The chemical problem at this site on Dps, the DNA starvation/stationary phase protection protein, was to cover a helix face of small and nonpolar side chains while also satisfying its polar surroundings: exposed backbone at the start of the helix, basic residues farther along it, and an acidic helix alongside.

Target sequence: MAKSAAKNPTVKSPAVKAPTSSPAFVSDLKTSTRAAMIALLNKRLADAIDLKLAVKQAHWNIKGPSFIGIHLLLDEVSGRVEDHYDTIAERCVQLGGTAHGTLQSVAKATSLTPYPTDATAQDEHVRQISDHLGAFAKNCREAVDDADEAGDAITADIFTSIARAVDKDHWFIGAHLG

Starting 70-residue minibinder: GLTEEEAEEEAFRLYRRAVRRPGRNLDDDEKREALDTAADQMEEHGPDRDDEDDRALYEALRRWRAARAR

Co-folded model of the target and the binder:
């Protein structure tokens, strides 16, 4: 049934064994710390990409008395989430990792609940997006703690900034429920 | 002999020591992903030679992958 999570086949260069060394751009953080941050960043990358798609789903399908305001707000939120996951992915690569942002990787790794495809009413979409934003913000705060403990203050700062922006969007969306 | 599970537990113990105990519990799949990422990074870049925890983790990750290959 499920295939192993095998990486894409890599065409290897001829077997010339290089000494162990970091590429010129890789951070001076120790290898174990970078590996932990790479794993964390890829987990949150999957969450953020999933969130962006959930927000677009609501944006396309919402109907209700506040339609135009919420329709336009959701597209703005989607744009900000795109900026967030670009930042997450690029940090992962800066640390020497590979960002995993394909549809298949996201579907496997996301921790967000599936967005309902049978939602019809405005309040249901607003409630669902508010809950998804809240869950993602919580995951970002946990990522701040994890990065601080591991000694990567820059990754902690990235997630702090993202959490602050997501909290604002959570407020913008959730306030519609009064 | 030494099982995959025993090698995994030891690798994860050393992982938490080297990384200063990440802030939340991981489920089994997340633990394996974290250890695989660490093993990939250690194979590509080597452990920090001046860090005893990195070196110990590297050795444990090698044993863990060898146990899985059996």
């Amino acid at each position: 049934m499920a295939k192993s999570a095998a990486k894409n086949p890599t065409v290897k260069s001829p077997a010339v064994k290089a000494p162990t060394s970091s590429p010129a751009f890789v951070s001076d953080l120790k290898t174990s710390t970078r590996a932990a941050m790479i794993a964390l960043l890829n987990k949150r990358l999957a969450d953020a990409i999933d969130l962006k798609l959930a927000v677009k789903q609501a944006h396309w399908n919402i109907k209700g008395p506040s339609f135009i305001g919420i329709h336009l707000l959701l597209d703005e939120v989607s744009g900000r989430v795109e900026d967030h996951y670009d930042t997450i992915a690029e940090r992962c690569v800066q640390l020497g990792g590979t960002a995993h942002g394909t549809l298949q990787s996201v579907a496997k790794a996301t921790s967000l609940t599936p967005y309902p495809t049978d939602a019809t009413a405005q309040d249901e979409h607003v409630r669902q997006i508010s809950d998804h934003l809240g869950a993602f913000a919580k995951n970002c705060r946990e990522a701040v703690d994890d990065a601080d403990e591991a000694g990567d203050a820059i990754t902690a700062d990235i997630f702090t900034s993202i959490a602050r922006a997501v909290d604002k969007d959570h407020w913008f969306i959730g306030a519609h429920l009064g | 002999g030494l099982t995959e599970e025993e090698a995994e537990e030891e690798a994860f113990r050393l992982y938490r020591r080297a990384v200063r105990r990440p802030g939340r519990n991981l489920d089994d799949d997340e633990k394996r992903e974290a250890l695989d990422t660490a093993a990939d990074q250690m194979e590509e870049h080597g452990p920090d030679r001046d860090d005893e925890d990195d070196r110990a983790l590297y050795e444990a990750l090698r044993r863990w992958r060898a146990a899985r290959a059996r």

All structures and effects described here were computed, and none was measured in the laboratory.

At the start, binder helix 2 lay across target A35, I38 and A39, helix 1 met target S32 and A36, and binder D48, D51 and D54 gathered around target K30. Each trial made substitutions in the parent, the best design up to that point, and was compared with it.

Trial 1 combined G23F, T37E and Q41Y. The backbone of binder loop residue G23 had hydrogen-bonded to target E149. On helix 2, T37 had rested on target A35, I38 and A39, and Q41 had hydrogen-bonded to target R34 and G96. Predicted binding was reduced, and the parent stayed. Y41 made broad contact, but F23 found no steady partner and E37 only grazed target A39. A carboxylate probably suited that nonpolar patch poorly, although its effect was not isolated.

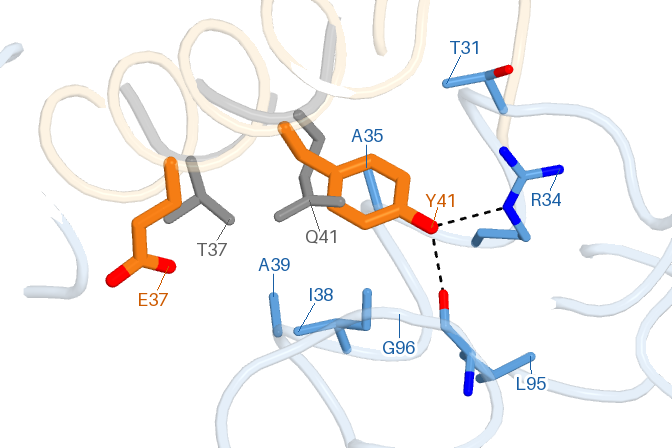
Q41Y and T37E near target R34, A35, I38 and A39, with the old binder laid onto the new pose (old side chains gray, new ones orange, target residues blue). In every panel, a dashed line is a polar contact in that particular model; the text counts only contacts that most of the models share.

Trial 2 introduced R21N, G23S and E30Y. Binder R21 had brushed target E149, G23 had hydrogen-bonded to it, and E30 on helix 2 had formed a salt bridge with target K43. Predicted binding was essentially unchanged, so the parent was retained. N21 and S23 made only glancing contact, while Y30 lay against target K43, perhaps trading the charge pair for packing of similar value.

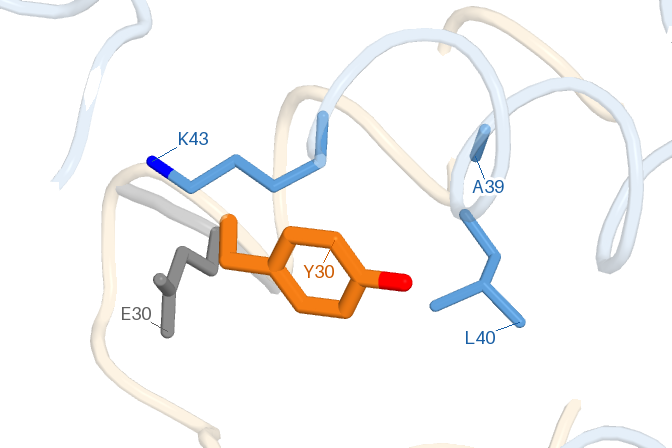
E30Y beside target A39, L40 and K43.

Trial 3 made T37I and Q41L, replacing the binder threonine over target A35, I38 and A39 and the glutamine bonded to target R34 and G96. The pair was predicted to strengthen binding and was carried forward. I37 covered the same patch, and L41 gave up the hydrogen bonds to nestle against target T31, R34, A35 and I38. Binder R20 and R24 also picked up target E149. Burying more nonpolar surface plausibly outweighed the lost bonds.

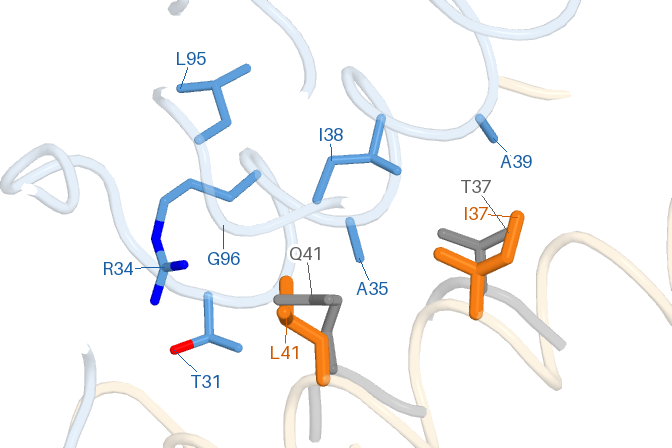
Q41L and T37I with target T31, R34, A35, I38 and A39.

Trial 4 tested R24E, I37Q and E59I. Binder loop residue R24 had paired with target E149, I37 had covered the nonpolar patch, and E59 on helix 3 had no steady contact. The set was predicted to weaken binding and was dropped. E24 and I59 had no lasting partners, and Q37 no longer reached target A35. The polar amide on the patch or the charge reversal near the acidic helix could have been responsible.

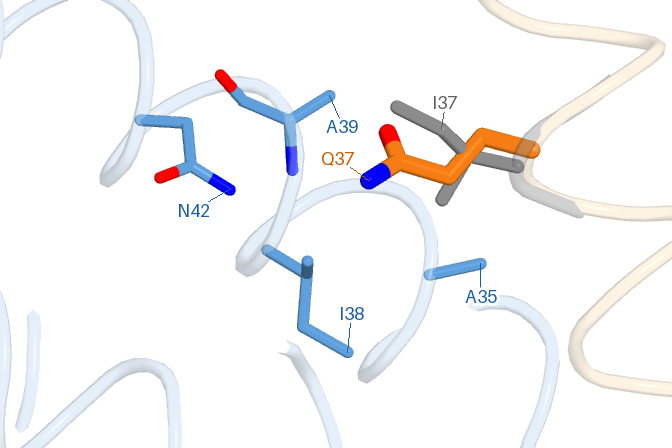
I37Q beside target A35, I38, A39 and N42.

Trial 5 made N25D and L26F at binder loop positions that had no consistent contact with the target. Predicted binding stayed about the same, and the parent remained. Neither new side chain engaged the target, which probably explained the result. Nearby, binder R21 gained a salt bridge to target D146 as R20 and R24 let go of target E149.

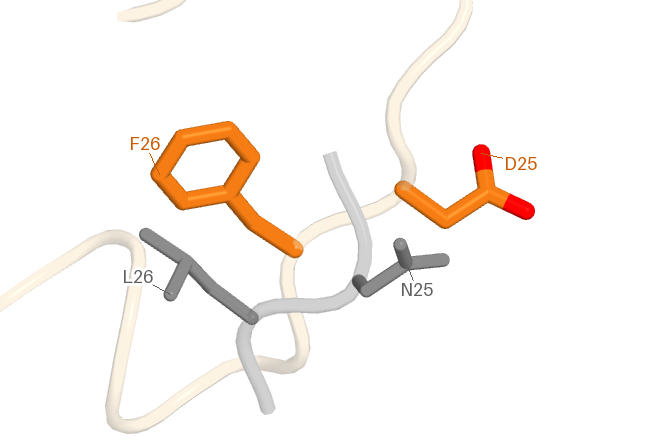
N25D and L26F, with no target residue close enough to be drawn.

Trial 6 converted two binder aspartates to amides, D48N and D54N. Both had lain against target K30, and D54 on helix 3 had hydrogen-bonded to the backbone of target T31 and S32 and to the serine hydroxyl. Predicted binding was greatly reduced, and the variant was discarded. N48 gained bonds to target T31, but N54 kept only its bonds to target S32. Carboxylates suit both a lysine and the free backbone NH groups at the start of a helix, so losing the charges was a likely cause.

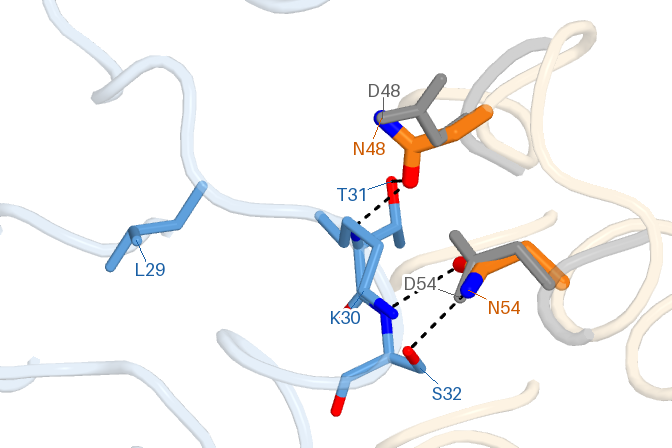
D54N and D48N near target L29, K30, T31 and S32.

Trial 7 brought together R20G, N25D and E44R. Binder R20 had leaned on target E149 and bonded to its backbone, N25 had no steady partner, and the backbone of E44 on helix 2 had bonded to target T20. Predicted binding was improved, and this became the parent. G20 only skimmed target E149, which the backbone of binder R21 now bonded instead, and D25 remained free. R44 hydrogen-bonded to the backbone of target G96. That bond or a more flexible loop may have helped.

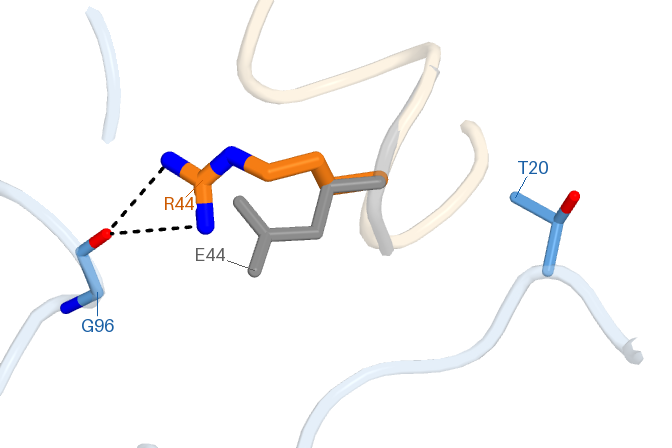
E44R with target T20 and G96.

Trial 8 paired A18I with M42Y. The backbone of binder A18 on helix 1 had hydrogen-bonded to target K30, and M42 on helix 2 had rested on target T31 and S32. The substitutions were predicted to diminish binding sharply and were not kept. I18 lost the backbone bond, Y42 touched only target T31, and binder D54 lost part of its hold. The bulkier side chains probably crowded this corner.

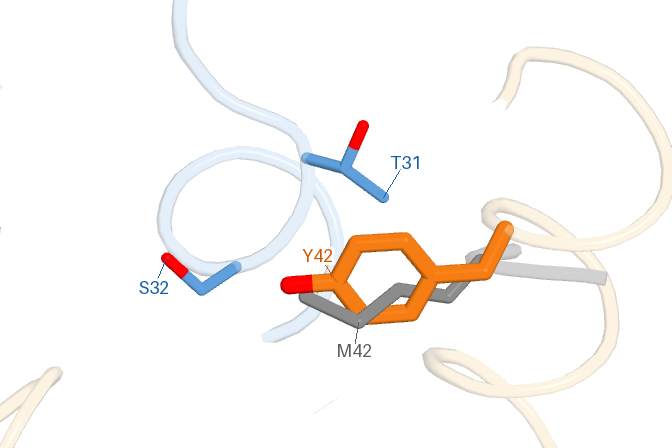
M42Y beside target T31 and S32.

Trial 9 made P22D and D54S. Binder loop residue P22 had sat against target A36, D146 and A150, while D54 had engaged target K30, T31 and S32. Predicted binding was much reduced, leaving the parent in place. The variant could not be placed reliably, so its contacts were unknown. Serine may have been a poor stand-in for the carboxylate, and D22 may have been repelled by the acidic helix.

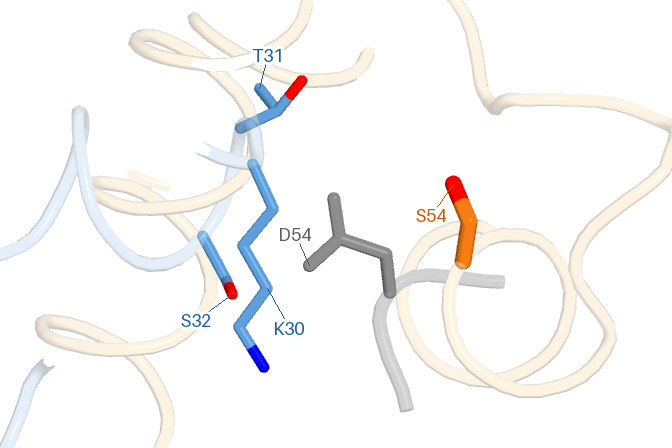
D54S near target K30, T31 and S32, with the variant laid onto the earlier design's pose.

Trial 10 tested R21H and E43A. Binder R21 had stretched along target D145, D146 and E149, forming a salt bridge with D146, whereas E43 on helix 2 had just brushed target T20. Predicted binding was effectively unchanged, and the parent stayed. H21 only grazed target E149, and A43 remained marginal. The arginine's contacts apparently added little, as is common for exposed salt bridges.

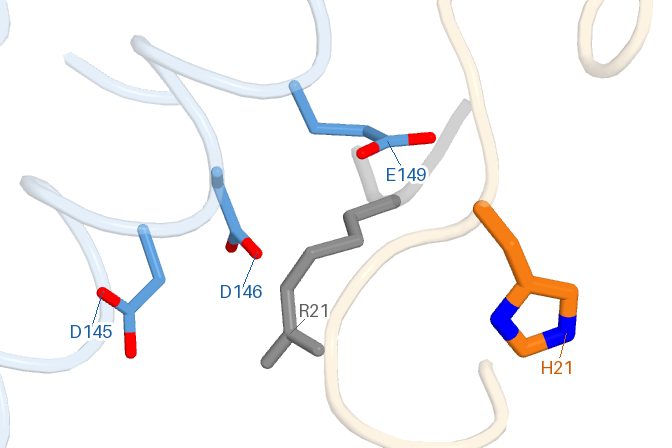
R21H beside target D145, D146 and E149.

Trial 11 reversed two charges with R21E and D53K. Binder R21 had lain along the acidic helix, and D53 on helix 3 had lightly touched target K30. The pair was predicted to weaken binding and was set aside. E21 made faint contact with target D146 and E149, and K53 had no steady partner. Since trial 10 had tolerated losing the arginine, repulsion at either new charge seemed likelier to matter than the missing salt bridge.

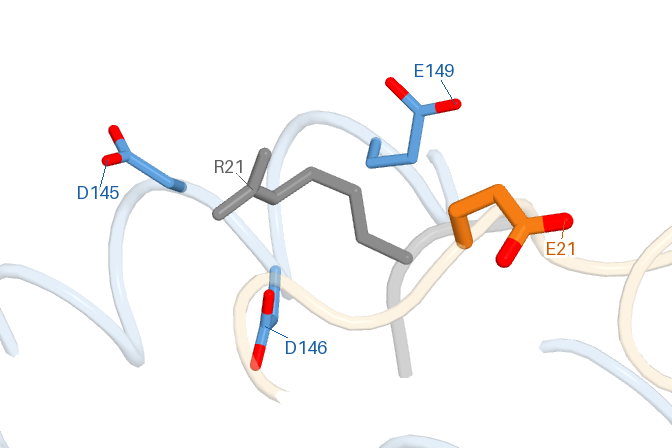
R21E beside target D145, D146 and E149.

Trial 12 placed A18Y and V19Y on binder helix 1, where A18 had bonded through its backbone to target K30 and V19 had fitted against target S32 and A36. Predicted binding was severely reduced, and neither was adopted. No dependable pose emerged. Two tyrosines were probably too large for such a close approach.

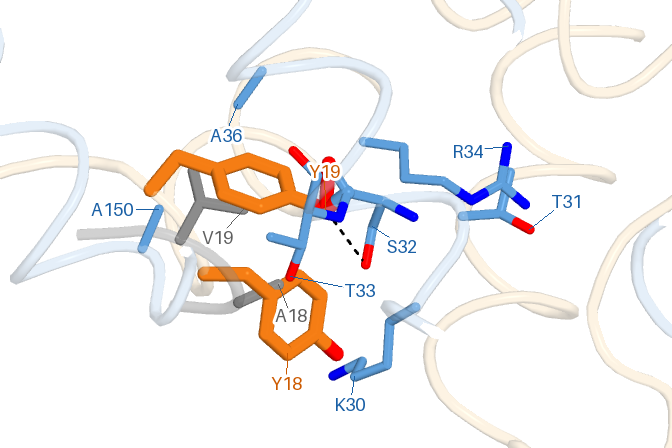
V19Y and A18Y near target K30, S32, A36 and A150.

Trial 13 combined L26F and E30F. Binder L26 had scarcely reached target K43, with which E30 had formed a salt bridge. The substitutions were predicted to boost binding and entered the parent. F26 settled on target A39 and K43, F30 met target K43 and A109, and binder D25 gained a salt bridge to target R44. The rings probably buried the lysine's hydrocarbon stem. Given the neutral trials containing L26F or E30Y, the benefit may have required both rings or the altered loop.

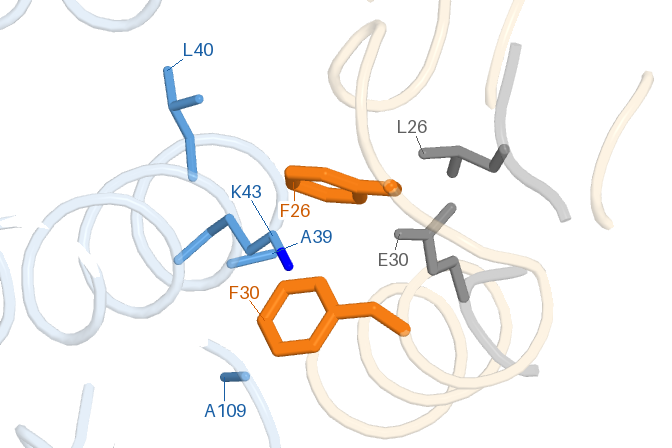
E30F and L26F with target A39, L40, K43 and A109.

Trial 14 made E43R and D48M. Binder E43 had no steady contact, and loop residue D48 had lain against target K30. Predicted binding was greatly reduced, so the parent stood. R43 stayed free and M48 still touched the lysine, so the contacts did little to explain the drop. Removing negative charge near target K30 was one possible cause.

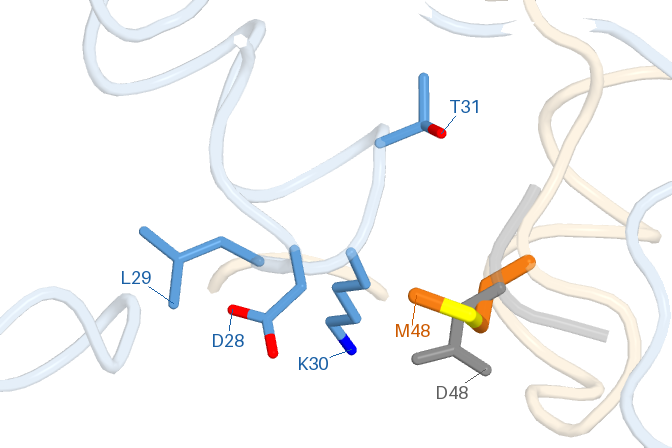
D48M near target D28, L29, K30 and T31.

Trial 15 introduced L41Y and M42Y. Binder L41 had fitted among target T31, R34, A35 and I38, and M42 had covered target T31 and S32. The pair was predicted to weaken binding markedly and was rejected. Y41 added hydrogen bonds to target R34 and L95, but Y42 lost target S32, and binder I37 and D54 both shed contacts. The rings may have displaced their neighbours at a cost the new bonds could not repay.

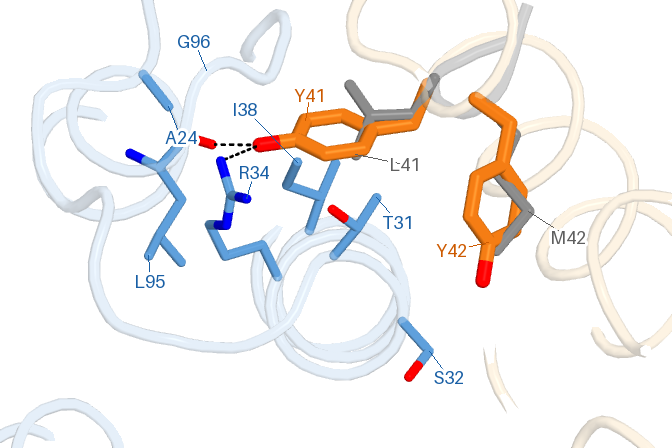
L41Y and M42Y with target T31, S32, R34, I38 and L95.

Trial 16 tested F30H and D48P. Binder F30 had rested on target K43 and A109, and D48 on target K30. Predicted binding was strongly reduced, and the parent was kept. H30 hardly met target K43, P48 had no stable contact, and binder D25 lost its links to target R44 and S111. The smaller, more polar ring, the lost charge and proline's backbone constraint could each have contributed.

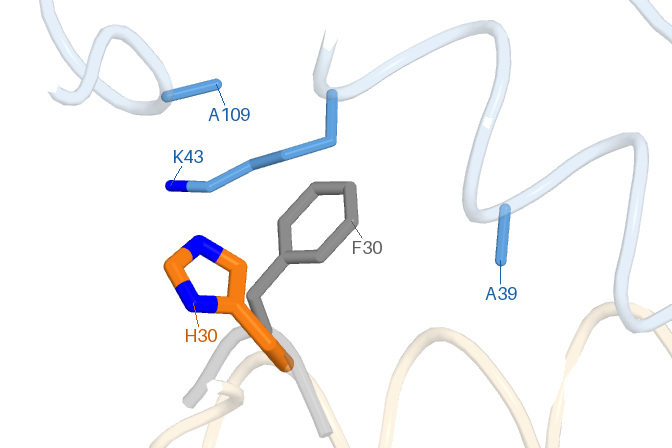
F30H beside target A39, K43 and A109.

Trial 17 made I37Y and L41M, replacing the branched binder side chains that had shared target A35 and I38. These were predicted to diminish binding substantially and were dropped. Y37 only skimmed target A35, and M41 lost target T31. The patch apparently fitted compact aliphatic groups better than a large ring and a flexible chain.

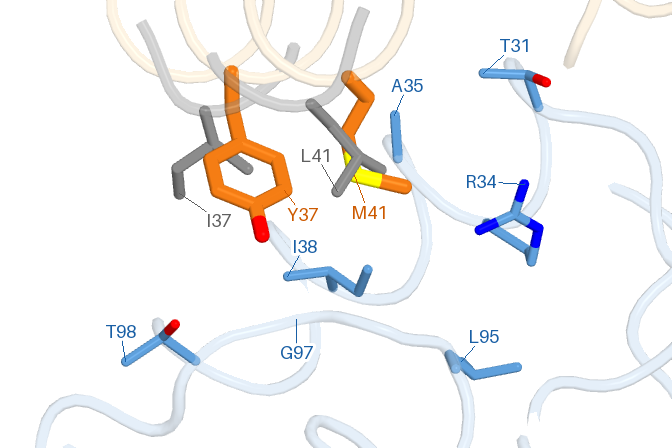
L41M and I37Y near target T31, R34, A35 and I38.

Trial 18 combined Y15I, V19N and R21Y. Binder Y15 on helix 1 had covered target A36, V19 had met target S32, A36 and A150, and R21 had brushed target E149. Predicted binding was greatly reduced, and the parent remained. N19 hydrogen-bonded to target S32 and T33, and Y21 reached target A36, D146 and A150. However, I15 and N19 both left target A36, and binder D25 lost its partners. Disturbing the nonpolar face of helix 1 probably outweighed the gains.

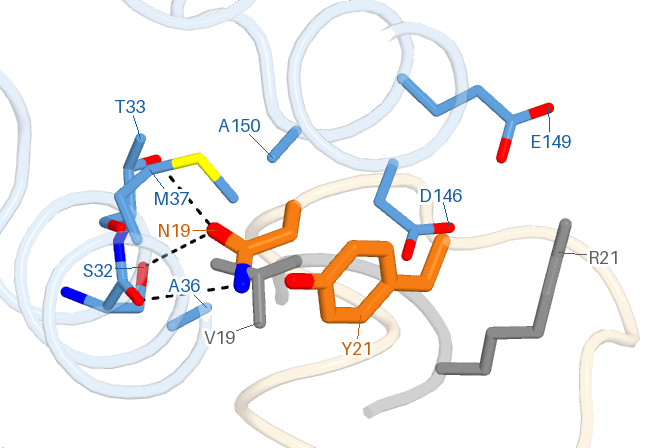
V19N and R21Y with target S32, T33, A36, D146 and A150.

The best design came from trial 13 and carried R20G, N25D, L26F, E30F, T37I, Q41L and E44R. Its interface was modelled with confidence, and its predicted binding was greatly improved over the start.

Final sequence: GLTEEEAEEEAFRLYRRAVGRPGRDFDDDFKREALDIAADLMERHGPDRDDEDDRALYEALRRWRAARAR

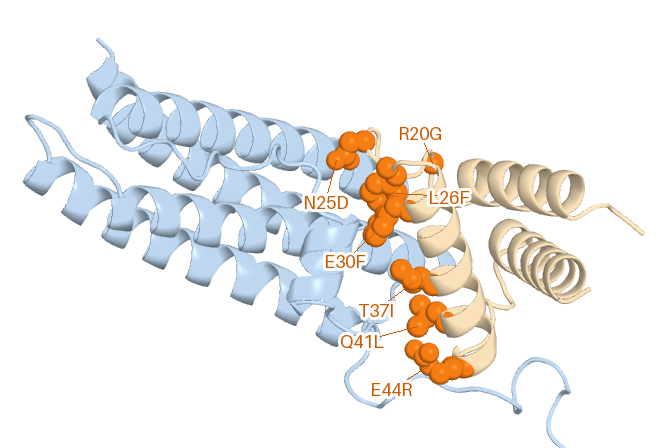
The whole final complex, with the target pale blue, the binder pale orange and side chains that differ from the start as orange spheres.

The predictions favored a closely fitted nonpolar centre with polar anchors around it, although substitutions came in groups and individual roles remained inferences. Branched aliphatic residues at binder positions 37 and 41 suited the patch around target A35 and I38, and phenylalanines at 26 and 30 suited the stem of target K43. Binder D48 and D54 supplied negative charge beside target K30, with D54 also bonding to target T31 and S32, and every variant that replaced either fared much worse. Binder Y15, A18, V19 and M42 were best left in place, while D25 and R44 added polar contacts at the rim. The predictions argued against extra bulk at binder positions 18, 19 and 42, against tyrosine or long polar side chains at 37 and 41, and against acidic residues facing the target's acidic helix.